# Mutating an antibody Fv against the Carsonella ATP synthase epsilon subunit

The target was the F0F1-type ATP synthase epsilon subunit from Candidatus Carsonella.

Target sequence: MNVFIISEYNEVFYSDINLVRLFFNKNSFSVMNNHVPTIGRISVISFKKKDKIYLYCLKNAHFIQKKNFLNIICDNYELL

Starting Fv, numbered sequentially along each chain: VH: EVQLLESGGGLVQPGGSLRLSCAASGFTVNDYDMNWVRQAPGKGLEWVSSIIRKVGITYYADSLKGRFTISRDNSKNTLYLQMNSLRAEDTAVYYCARRLQLPIDIWGQGTLVTVSS VL: QSVLTQPPSASGTPGQRVTISCTGTSSDDLDPDDVSWYQQLPGTAPKLLIYGASKRASGVPNRFSGSKSGTSASLAISGLRSEDFADYYCGTDDFFRNTFVFGGGTRLEIK

Structure prediction before any mutation:
Amino acid sequence: MNVFIISEYNEVFYSDINLVRLFFNKNSFSVMNNHVPTIGRISVISFKKKDKIYLYCLKNAHFIQKKNFLNIICDNYELL
Amino acid sequence: EVQLLESGGGLVQPGGSLRLSCAASGFTVNDYDMNWVRQAPGKGLEWVSSIIRKVGITYYADSLKGRFTISRDNSKNTLYLQMNSLRAEDTAVYYCARRLQLPIDIWGQGTLVTVSS
Amino acid sequence: QSVLTQPPSASGTPGQRVTISCTGTSSDDLDPDDVSWYQQLPGTAPKLLIYGASKRASGVPNRFSGSKSGTSASLAISGLRSEDFADYYCGTDDFFRNTFVFGGGTRLEIK
Repeated sequence: MNVFIISEYNEVFYSDINLVRLFFNKNSFSVMNNHVPTIGRISVISFKKKDKIYLYCLKNAHFIQKKNFLNIICDNYELL
Repeated sequence: EVQLLESGGGLVQPGGSLRLSCAASGFTVNDYDMNWVRQAPGKGLEWVSSIIRKVGITYYADSLKGRFTISRDNSKNTLYLQMNSLRAEDTAVYYCARRLQLPIDIWGQGTLVTVSS
Repeated sequence: QSVLTQPPSASGTPGQRVTISCTGTSSDDLDPDDVSWYQQLPGTAPKLLIYGASKRASGVPNRFSGSKSGTSASLAISGLRSEDFADYYCGTDDFFRNTFVFGGGTRLEIK
């Protein structure tokens, strides 16, 4: 799965991601490759690549998941 | 020097409640994923709960089913575990633990909780 | 929850090399690159020995080493000493289930 996080001024991309955890408020949701196409709101994203866990805090963010792409559009993002 | 110091363990009756504390020194608890791990007498290690750095998202072992609540007070640099509806199977040494990315890198000395009539 | 399988015991004589295995039930249960190893001396808290399958924590002697193969990880202790009498646990993040998982532990005895 490919993870793309986009704000007005910045973007970041990660390839070869197997599982992504998505959080909005206290609710969580997991996305894998070829998940049914989904759109939603999001405030925190977490995923693992190699031996590192990535944790992003997102402001006013929405995700669009389709096939092997997870695209996140936000005002700002911060790697924690 | 990095240290974790647990307190608040003791003897409690089944159905009772107890709050464990873990005072951290040498680092800021809000910058790390903080954990509770328990070990029943003569048994192995069992992960109990985590609170995630900065955002404060919490996770719990399925076996606890809402009986325990992890929290932190950043102003006191202290981690807590609120334990309610205690059962005999909750008898264990409870360790406060710091997680650095994937491994648990720092452990406290543990505090004993005994649940018995 | 993931299950990490360790032999319940291991033994050796001073100066010998011993290995302790940690095996997941499937590749989804154990990523060998994420395995950590912990030593618990009698009556003490655990301490980190190995992380990232093969990296030694600060202050850990070279005679402790970690390795990986497939869905298994191994802890090796060379030049075995009486002070190595302890329980040894493997551990990993179970990212899919939002949990952390320990193996059942291996008691290493020095004969």

Every structure and binding outcome here was a computed prediction rather than a measurement.

## 1. Heavy-chain p.Val55Phe

The first candidate enlarged heavy-chain Val55, a CDR-H2 residue that rested against target Val44. In silico, affinity declined sharply relative to the parent sequence, here the starting design. The variant could not be placed reliably on the target. Possibly a ring was too bulky for a spot that accommodated valine.

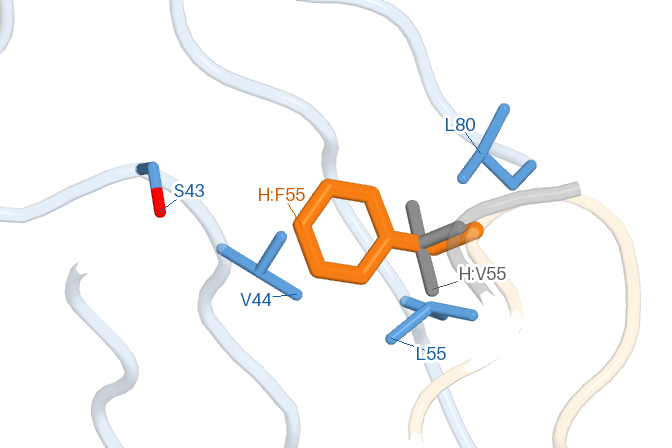
Heavy-chain p.Val55Phe, with the old side chain gray, the new one orange, and target Ser43, Val44, Leu55 and Leu80 blue. Here and below, any dashes link polar atoms that lie close in one sampled model; the discussion ignores those that don't recur across predictions.

## 2. Heavy-chain p.Leu102Lys + light-chain p.Asn98Asp

Heavy-chain Leu102 in CDR-H3 lay against target Asp51 and Ile53, while light-chain Asn98 in CDR-L3 touched and hydrogen-bonded to target Arg21. With both replaced by charged residues, predicted binding moved downward. No trustworthy binding geometry emerged. A lysine charge beside hydrophobic Ile53 may have been costly, but this candidate could not separate the mutations.

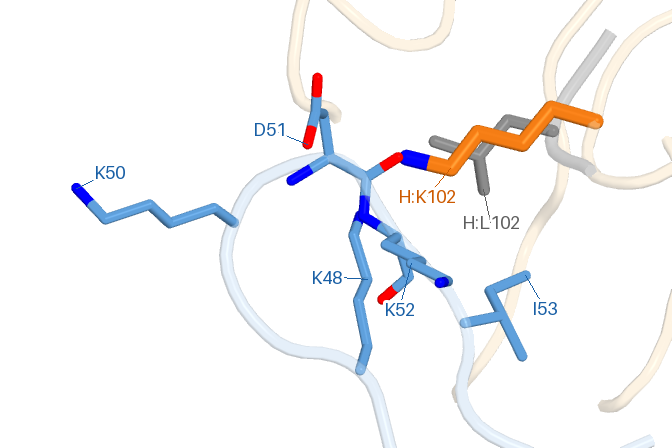
Heavy-chain p.Leu102Lys with target Lys48, Lys50, Asp51, Lys52 and Ile53.

## 3. Light-chain p.Asp34Ala

Light-chain Asp34 in CDR-L1 leaned on target Lys48 and formed a salt bridge with it. The alanine variant's computed affinity stayed roughly level with that of the parent sequence, which was retained. Ala34 only grazed Lys48, and heavy-chain Tyr59 lost its hydrogen bond to target Arg21. The salt bridge apparently added little, as is common for charge pairs exposed to water.

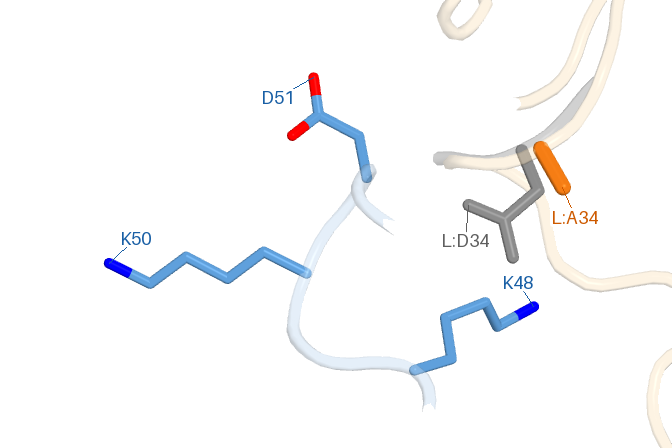
Light-chain p.Asp34Ala with target Lys48, Lys50 and Asp51.

## 4. Heavy-chain p.Tyr59Phe + light-chain p.Leu30Gly

Heavy-chain Tyr59 in CDR-H2 met target Phe23 and hydrogen-bonded to target Arg21. Light-chain Leu30 in CDR-L1 had no lasting target contact. With both mutations, the modelled complex seemed more tightly bound, and this became the parent sequence.

Phe59 kept the Phe23 contact without the hydrogen bond, Gly30 stayed off the target, and light-chain Asp34 eased away from target Lys48. The tyrosine hydroxyl thus appeared dispensable, but the contacts did not explain the gain or reveal which mutation supplied it.

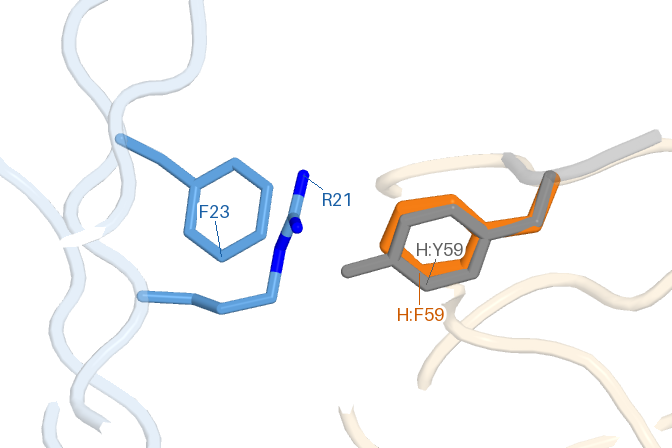
Heavy-chain p.Tyr59Phe with target Arg21 and Phe23.

## 5. Light-chain p.Phe95Val

Light-chain Phe95 in CDR-L3 nestled among target Leu19, Arg21, Ser46, Phe47, Lys48 and Ile53. The binder bearing valine there was predicted to stick far worse than the parent sequence. Its placement on the target was uncertain. Valine, though hydrophobic, was probably too short to span this broad patch.

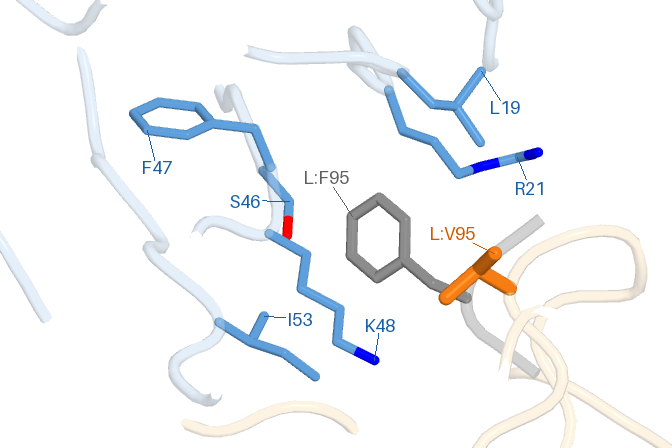
Light-chain p.Phe95Val laid onto the earlier design's pose, with target Leu19, Arg21, Ser46, Phe47, Lys48 and Ile53.

## 6. Heavy-chain p.Gln101Pro + light-chain p.Asp34Gly

Heavy-chain Gln101 in CDR-H3 touched target Lys52 and hydrogen-bonded to the backbone of target Ile53. Light-chain Asp34 now only brushed target Lys48. The two mutations rendered the binder less sticky in the prediction.

Pro101 touched Ile53 without the hydrogen bond, Gly34 made no stable contact, and heavy-chain Leu102 left target Asp51. A new salt bridge from light-chain Asp31 to Lys48 and a backbone hydrogen bond from light-chain Phe96 to target Ser30 did not compensate. The lost Ile53 bond was a plausible cause, although proline and glycine could also have altered their loops.

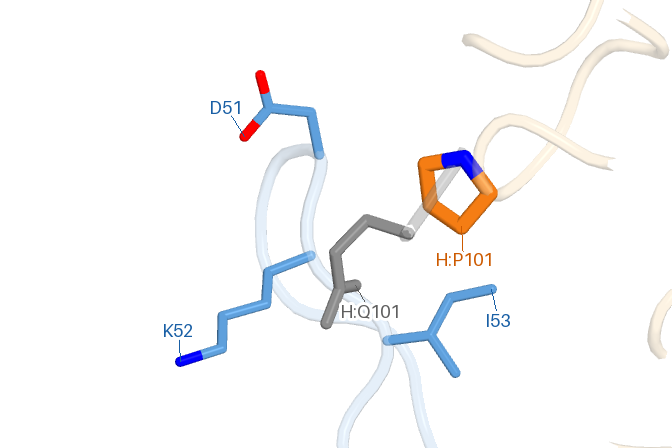
Heavy-chain p.Gln101Pro with target Asp51, Lys52 and Ile53.

## 7. Light-chain p.Phe95Ala

This mutation removed the ring of light-chain Phe95 from the patch around target Leu19, Phe47 and Ile53. In silico, affinity fell far below that of the parent sequence. As with valine, no dependable arrangement of the complex was found. A methyl group presumably left most of the patch uncovered.

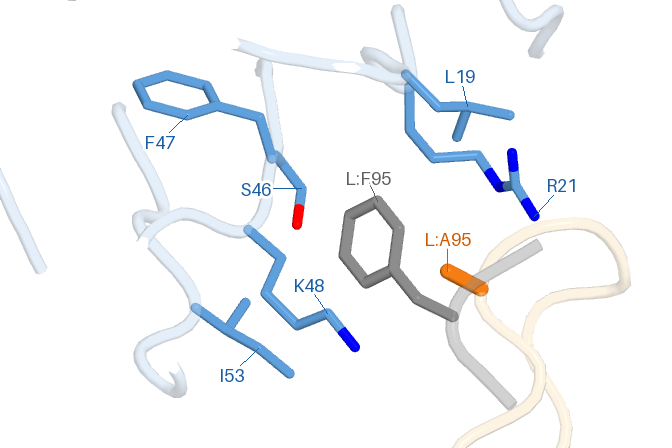
Light-chain p.Phe95Ala with target Leu19, Arg21, Ser46, Phe47, Lys48 and Ile53.

## 8. Light-chain p.Phe96Ala

The neighbouring ring, light-chain Phe96, rested on target Leu19 alone. With alanine there, predicted binding moved upward, and the mutation joined the parent sequence. Ala96 merely skimmed target Leu19 and Ser30, so new contacts did not explain the gain. Perhaps the bulky ring had cost more to accommodate than its limited contact repaid.

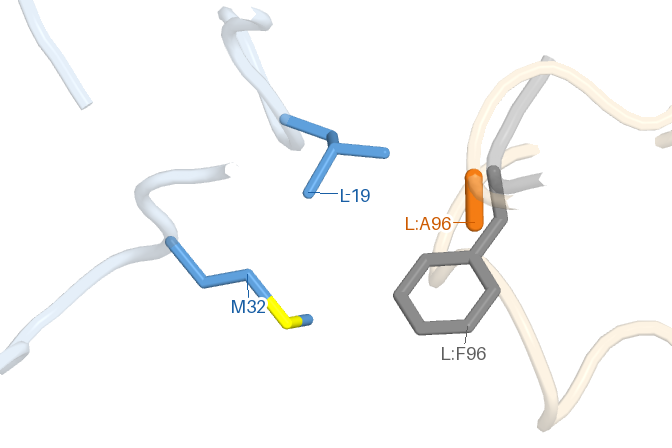
Light-chain p.Phe96Ala with target Leu19 and Met32.

## 9. Light-chain p.Phe95Leu

In the updated parent sequence, light-chain Phe95 contacted target Leu19, Arg21, Ser46, Phe47 and Ile53. The leucine variant's expected affinity sank far below that of the parent sequence. Its position on the target could not be established. In this background, even a fairly large aliphatic side chain seemed unable to replace the flat ring.

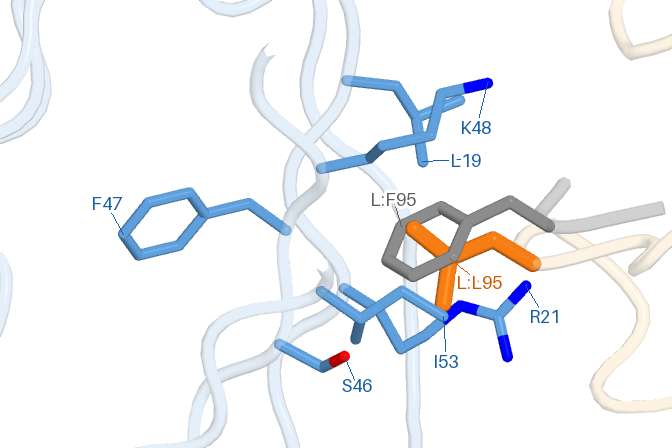
Light-chain p.Phe95Leu with target Leu19, Arg21, Ser46, Phe47, Lys48 and Ile53.

## 10. Heavy-chain p.Arg53His + light-chain p.Ala96Asn

Heavy-chain Arg53 in CDR-H2 lay on target Leu55 and hydrogen-bonded to the backbone of Leu80, the target's last residue. Light-chain Ala96 lightly touched target Leu19 and Ser30. With both mutated, the modelled complex seemed more loosely bound.

His53 kept Leu55 but lost the hydrogen bond, Asn96 only grazed Leu19, and a salt bridge between light-chain Lys55 and target Asp51 disappeared. Histidine may have lacked arginine's reach, though the asparagine could have contributed.

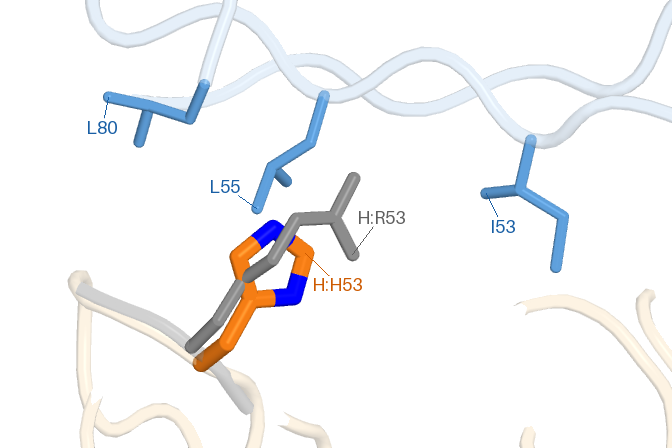
Heavy-chain p.Arg53His with target Ile53, Leu55 and Leu80.

## 11. Light-chain p.Asp93Leu + p.Asn98Asp

In CDR-L3, light-chain Asp93 scarcely reached target Ile53, and light-chain Asn98 touched and hydrogen-bonded to target Arg21. The binder bearing both mutations was predicted to stick better, and it became the parent sequence.

Asp98 formed a salt bridge with Arg21, while Leu93 remained marginal. Charge pairing was the visible explanation, but replacing the charge at position 93 might also have helped. Since Asp98 was compatible with a gain here, heavy-chain Lys102 became the likelier culprit in candidate 2.

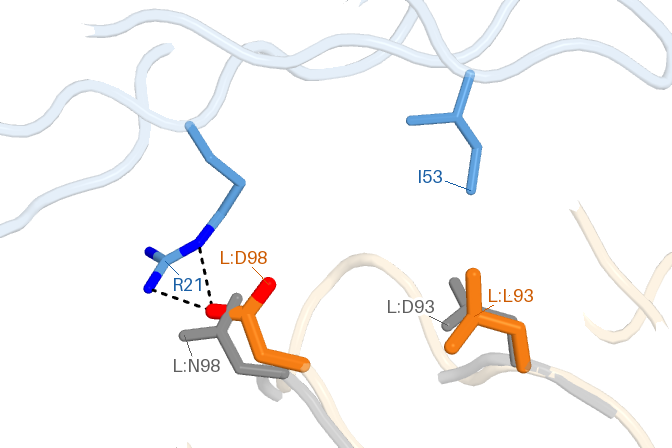
Light-chain p.Asp93Leu + p.Asn98Asp with target Arg21 and Ile53.

## 12. Light-chain p.Phe95Leu

Leucine again replaced light-chain Phe95, which now covered target Leu19, Arg21, Ser46, Phe47, Lys48 and Ile53. The mutation left the modelled binder about as sticky as before, and it was not carried forward.

Leu95 retained Leu19, Arg21 and Phe47. Elsewhere in the light chain, Asp31 gained a salt bridge to Lys48, Asp34 settled against that lysine, and Asp98 pressed against Arg21. Only the mutations at 93 and 98 distinguished this from candidate 9, suggesting that together they made the interface less dependent on the ring.

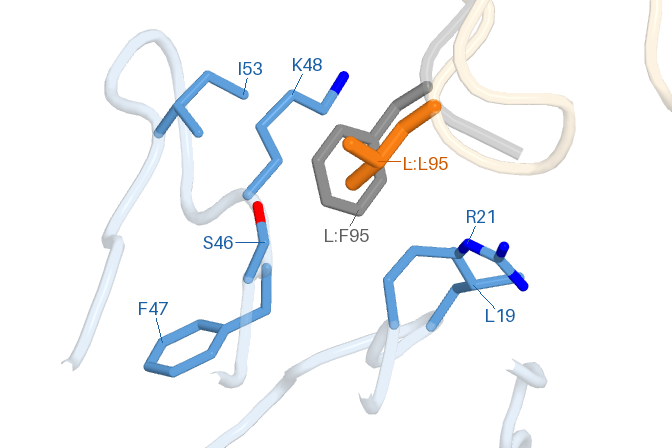
Light-chain p.Phe95Leu with target Leu19, Arg21, Ser46, Phe47, Lys48 and Ile53.

## 13. Heavy-chain p.Leu102Phe

Heavy-chain Leu102 still sat against target Asp51 and Ile53. With phenylalanine, computed affinity rose above that of the parent sequence, and the mutation was kept.

Phe102 held both contacts and extended to target Lys48 and Lys52, while light-chain Asp31 also closed against Lys48. Lysines have long hydrocarbon stems, so a broad, uncharged ring could plausibly cover this charged stretch along with Ile53. As a lone mutation, it earned the credit.

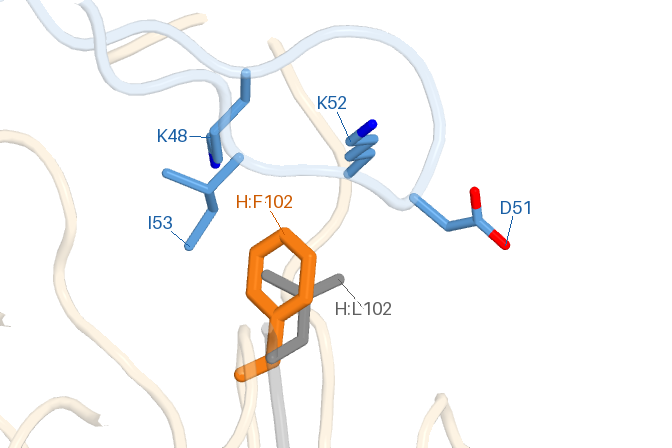
Heavy-chain p.Leu102Phe with target Lys48, Asp51, Lys52 and Ile53.

## 14. Light-chain p.Asp29Glu + p.Phe95Leu

Light-chain Asp29 in CDR-L1 touched target Leu19 and formed a salt bridge with target Lys48, while light-chain Phe95 occupied its usual patch. With both mutated, the predicted complex seemed about as tightly bound, and the parent sequence stood.

Glu29 had no persistent contact, and Leu95 kept only target Lys48 and Ile53. Light-chain Asp31 lost its hydrogen bond to target Asn18 and its packing against Asn18 and Lys48. Light-chain Asp34 gained a salt bridge to Lys48, which may have compensated, though the contacts did not fully explain the tolerance.

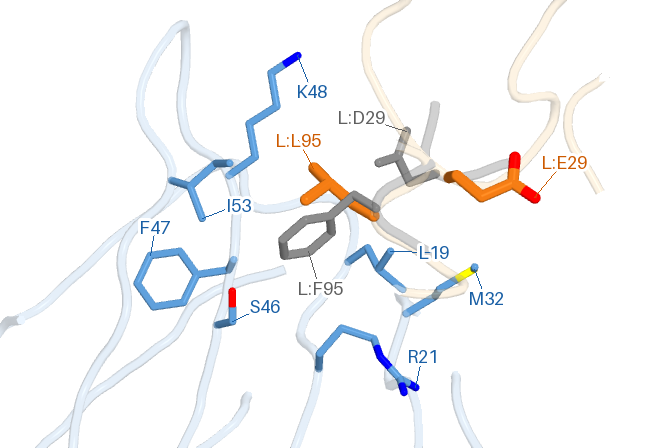
Light-chain p.Asp29Glu + p.Phe95Leu with target Leu19, Arg21, Met32, Ser46, Phe47, Lys48 and Ile53.

## 15. Heavy-chain p.Ile57Val + light-chain p.Asp29Gly

Heavy-chain Ile57 in CDR-H2 spanned target Phe23 and Val44, and light-chain Asp29 engaged target Leu19 and Lys48. The binder bearing both smaller residues was expected to stick worse than the parent sequence.

Val57 no longer reached Val44, and Gly29 disengaged. Light-chain Asp31 and Asp34 changed contacts as in candidate 14, and the light-chain Ala96 backbone gained a hydrogen bond to target Arg21. Because similar CDR-L1 losses had been tolerated there, the missing Val44 contact was a reasonable suspect, although glycine's flexibility could not be excluded.

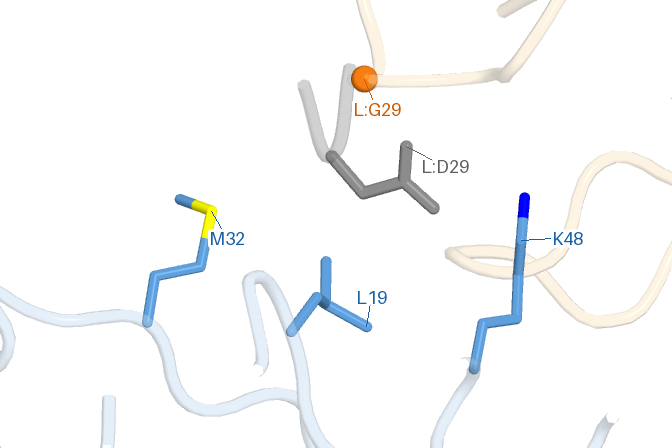
Light-chain p.Asp29Gly with target Leu19, Met32 and Lys48.

## 16. Heavy-chain p.Ile57Val + p.Phe59Trp

Heavy-chain Ile57 and Phe59 both rested on target Phe23, with Ile57 also reaching target Val44. Mutating the pair rendered the binder much less sticky in the prediction.

Val57 again lost Val44, while Trp59 spread across target Arg21, Phe23 and Ser28. The light-chain Ala96 backbone gained hydrogen bonds to target Arg21 and Ser30, and light-chain Asp31 stopped packing against target Lys48. The added contacts did not account for so large a drop. Tryptophan may have crowded the Arg21 region, but its effect was not isolated.

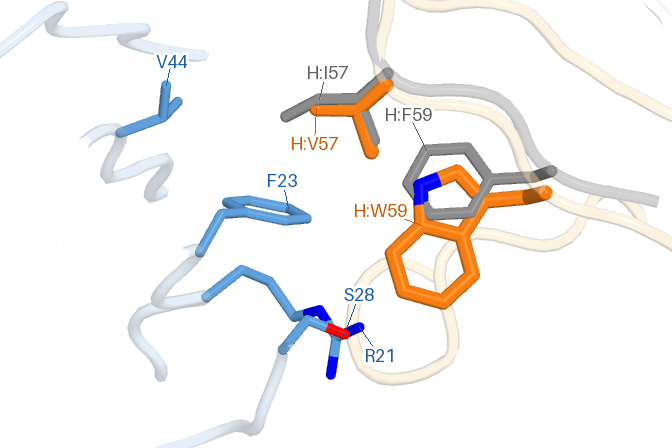
Heavy-chain p.Ile57Val + p.Phe59Trp with target Arg21, Phe23, Ser28 and Val44.

## 17. Light-chain p.Phe95Tyr

This mutation added a hydroxyl to light-chain Phe95, amid target Leu19, Arg21, Ser46, Phe47, Lys48 and Ile53. In silico, affinity declined relative to the parent sequence.

Tyr95 preserved all those contacts and added hydrogen bonds to the Ser46 side chain and the backbones of Ser46 and Phe47. Stripping water from the hydroxyl and fitting it into the patch may have cost more than those bonds returned.

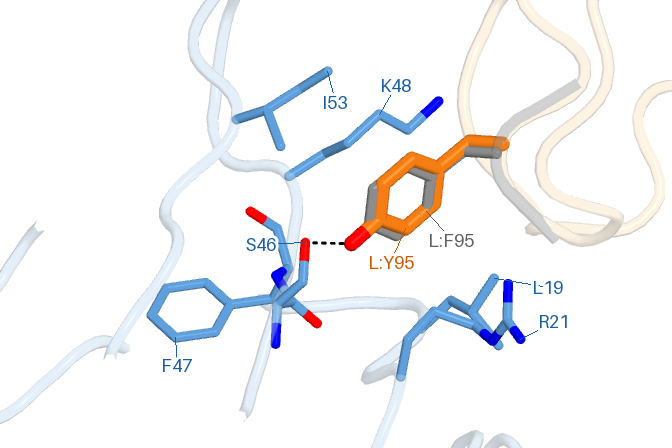
Light-chain p.Phe95Tyr with target Leu19, Arg21, Ser46, Phe47, Lys48 and Ile53.

## The resulting design and what the target wanted

Candidate 13 was the best overall, with predicted binding far better than the start and a confidently modelled interface. It carried heavy-chain p.Tyr59Phe + p.Leu102Phe and light-chain p.Leu30Gly + p.Asp93Leu + p.Phe96Ala + p.Asn98Asp.

Final sequence: VH: EVQLLESGGGLVQPGGSLRLSCAASGFTVNDYDMNWVRQAPGKGLEWVSSIIRKVGITFYADSLKGRFTISRDNSKNTLYLQMNSLRAEDTAVYYCARRLQFPIDIWGQGTLVTVSS VL: QSVLTQPPSASGTPGQRVTISCTGTSSDDGDPDDVSWYQQLPGTAPKLLIYGASKRASGVPNRFSGSKSGTSASLAISGLRSEDFADYYCGTLDFARDTFVFGGGTRLEIK

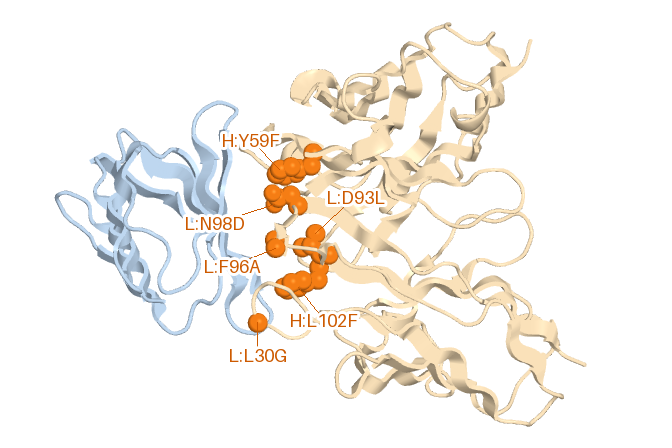
The whole final complex, with the target pale blue, the binder pale orange, and side chains differing from the start as orange spheres.

The predictions favored phenylalanine at light-chain 95, covering the patch around target Leu19, Phe47 and Ile53, and at heavy-chain 102, covering target Lys48, Asp51, Lys52 and Ile53. Hydrophobic heavy-chain Val55, Ile57 and Phe59 suited the surface formed by target Phe23 and Val44, while light-chain 96 did better as a small alanine.

Around these, the favored design kept heavy-chain Arg53 and Gln101, long polar side chains that reached the target backbone at Leu80 and Ile53. It also matched charges: light-chain Asp98 with target Arg21, light-chain Asp29 and Asp31 with target Lys48, and light-chain Lys55 with target Asp51. None of these was tested alone, and the acidic partners of Lys48 appeared partly interchangeable.

The predictions argued against phenylalanine at heavy-chain 55 and against alanine, valine or tyrosine at light-chain 95, where leucine was tolerated only after the mutations at 93 and 98. Paired mutations cast less certain doubt on heavy-chain His53, Val57, Trp59, Pro101 and Lys102. Overall, they favored well-fitted nonpolar side chains bordered by complementary charges, and extra bulk or hydrogen bonds did not reliably help.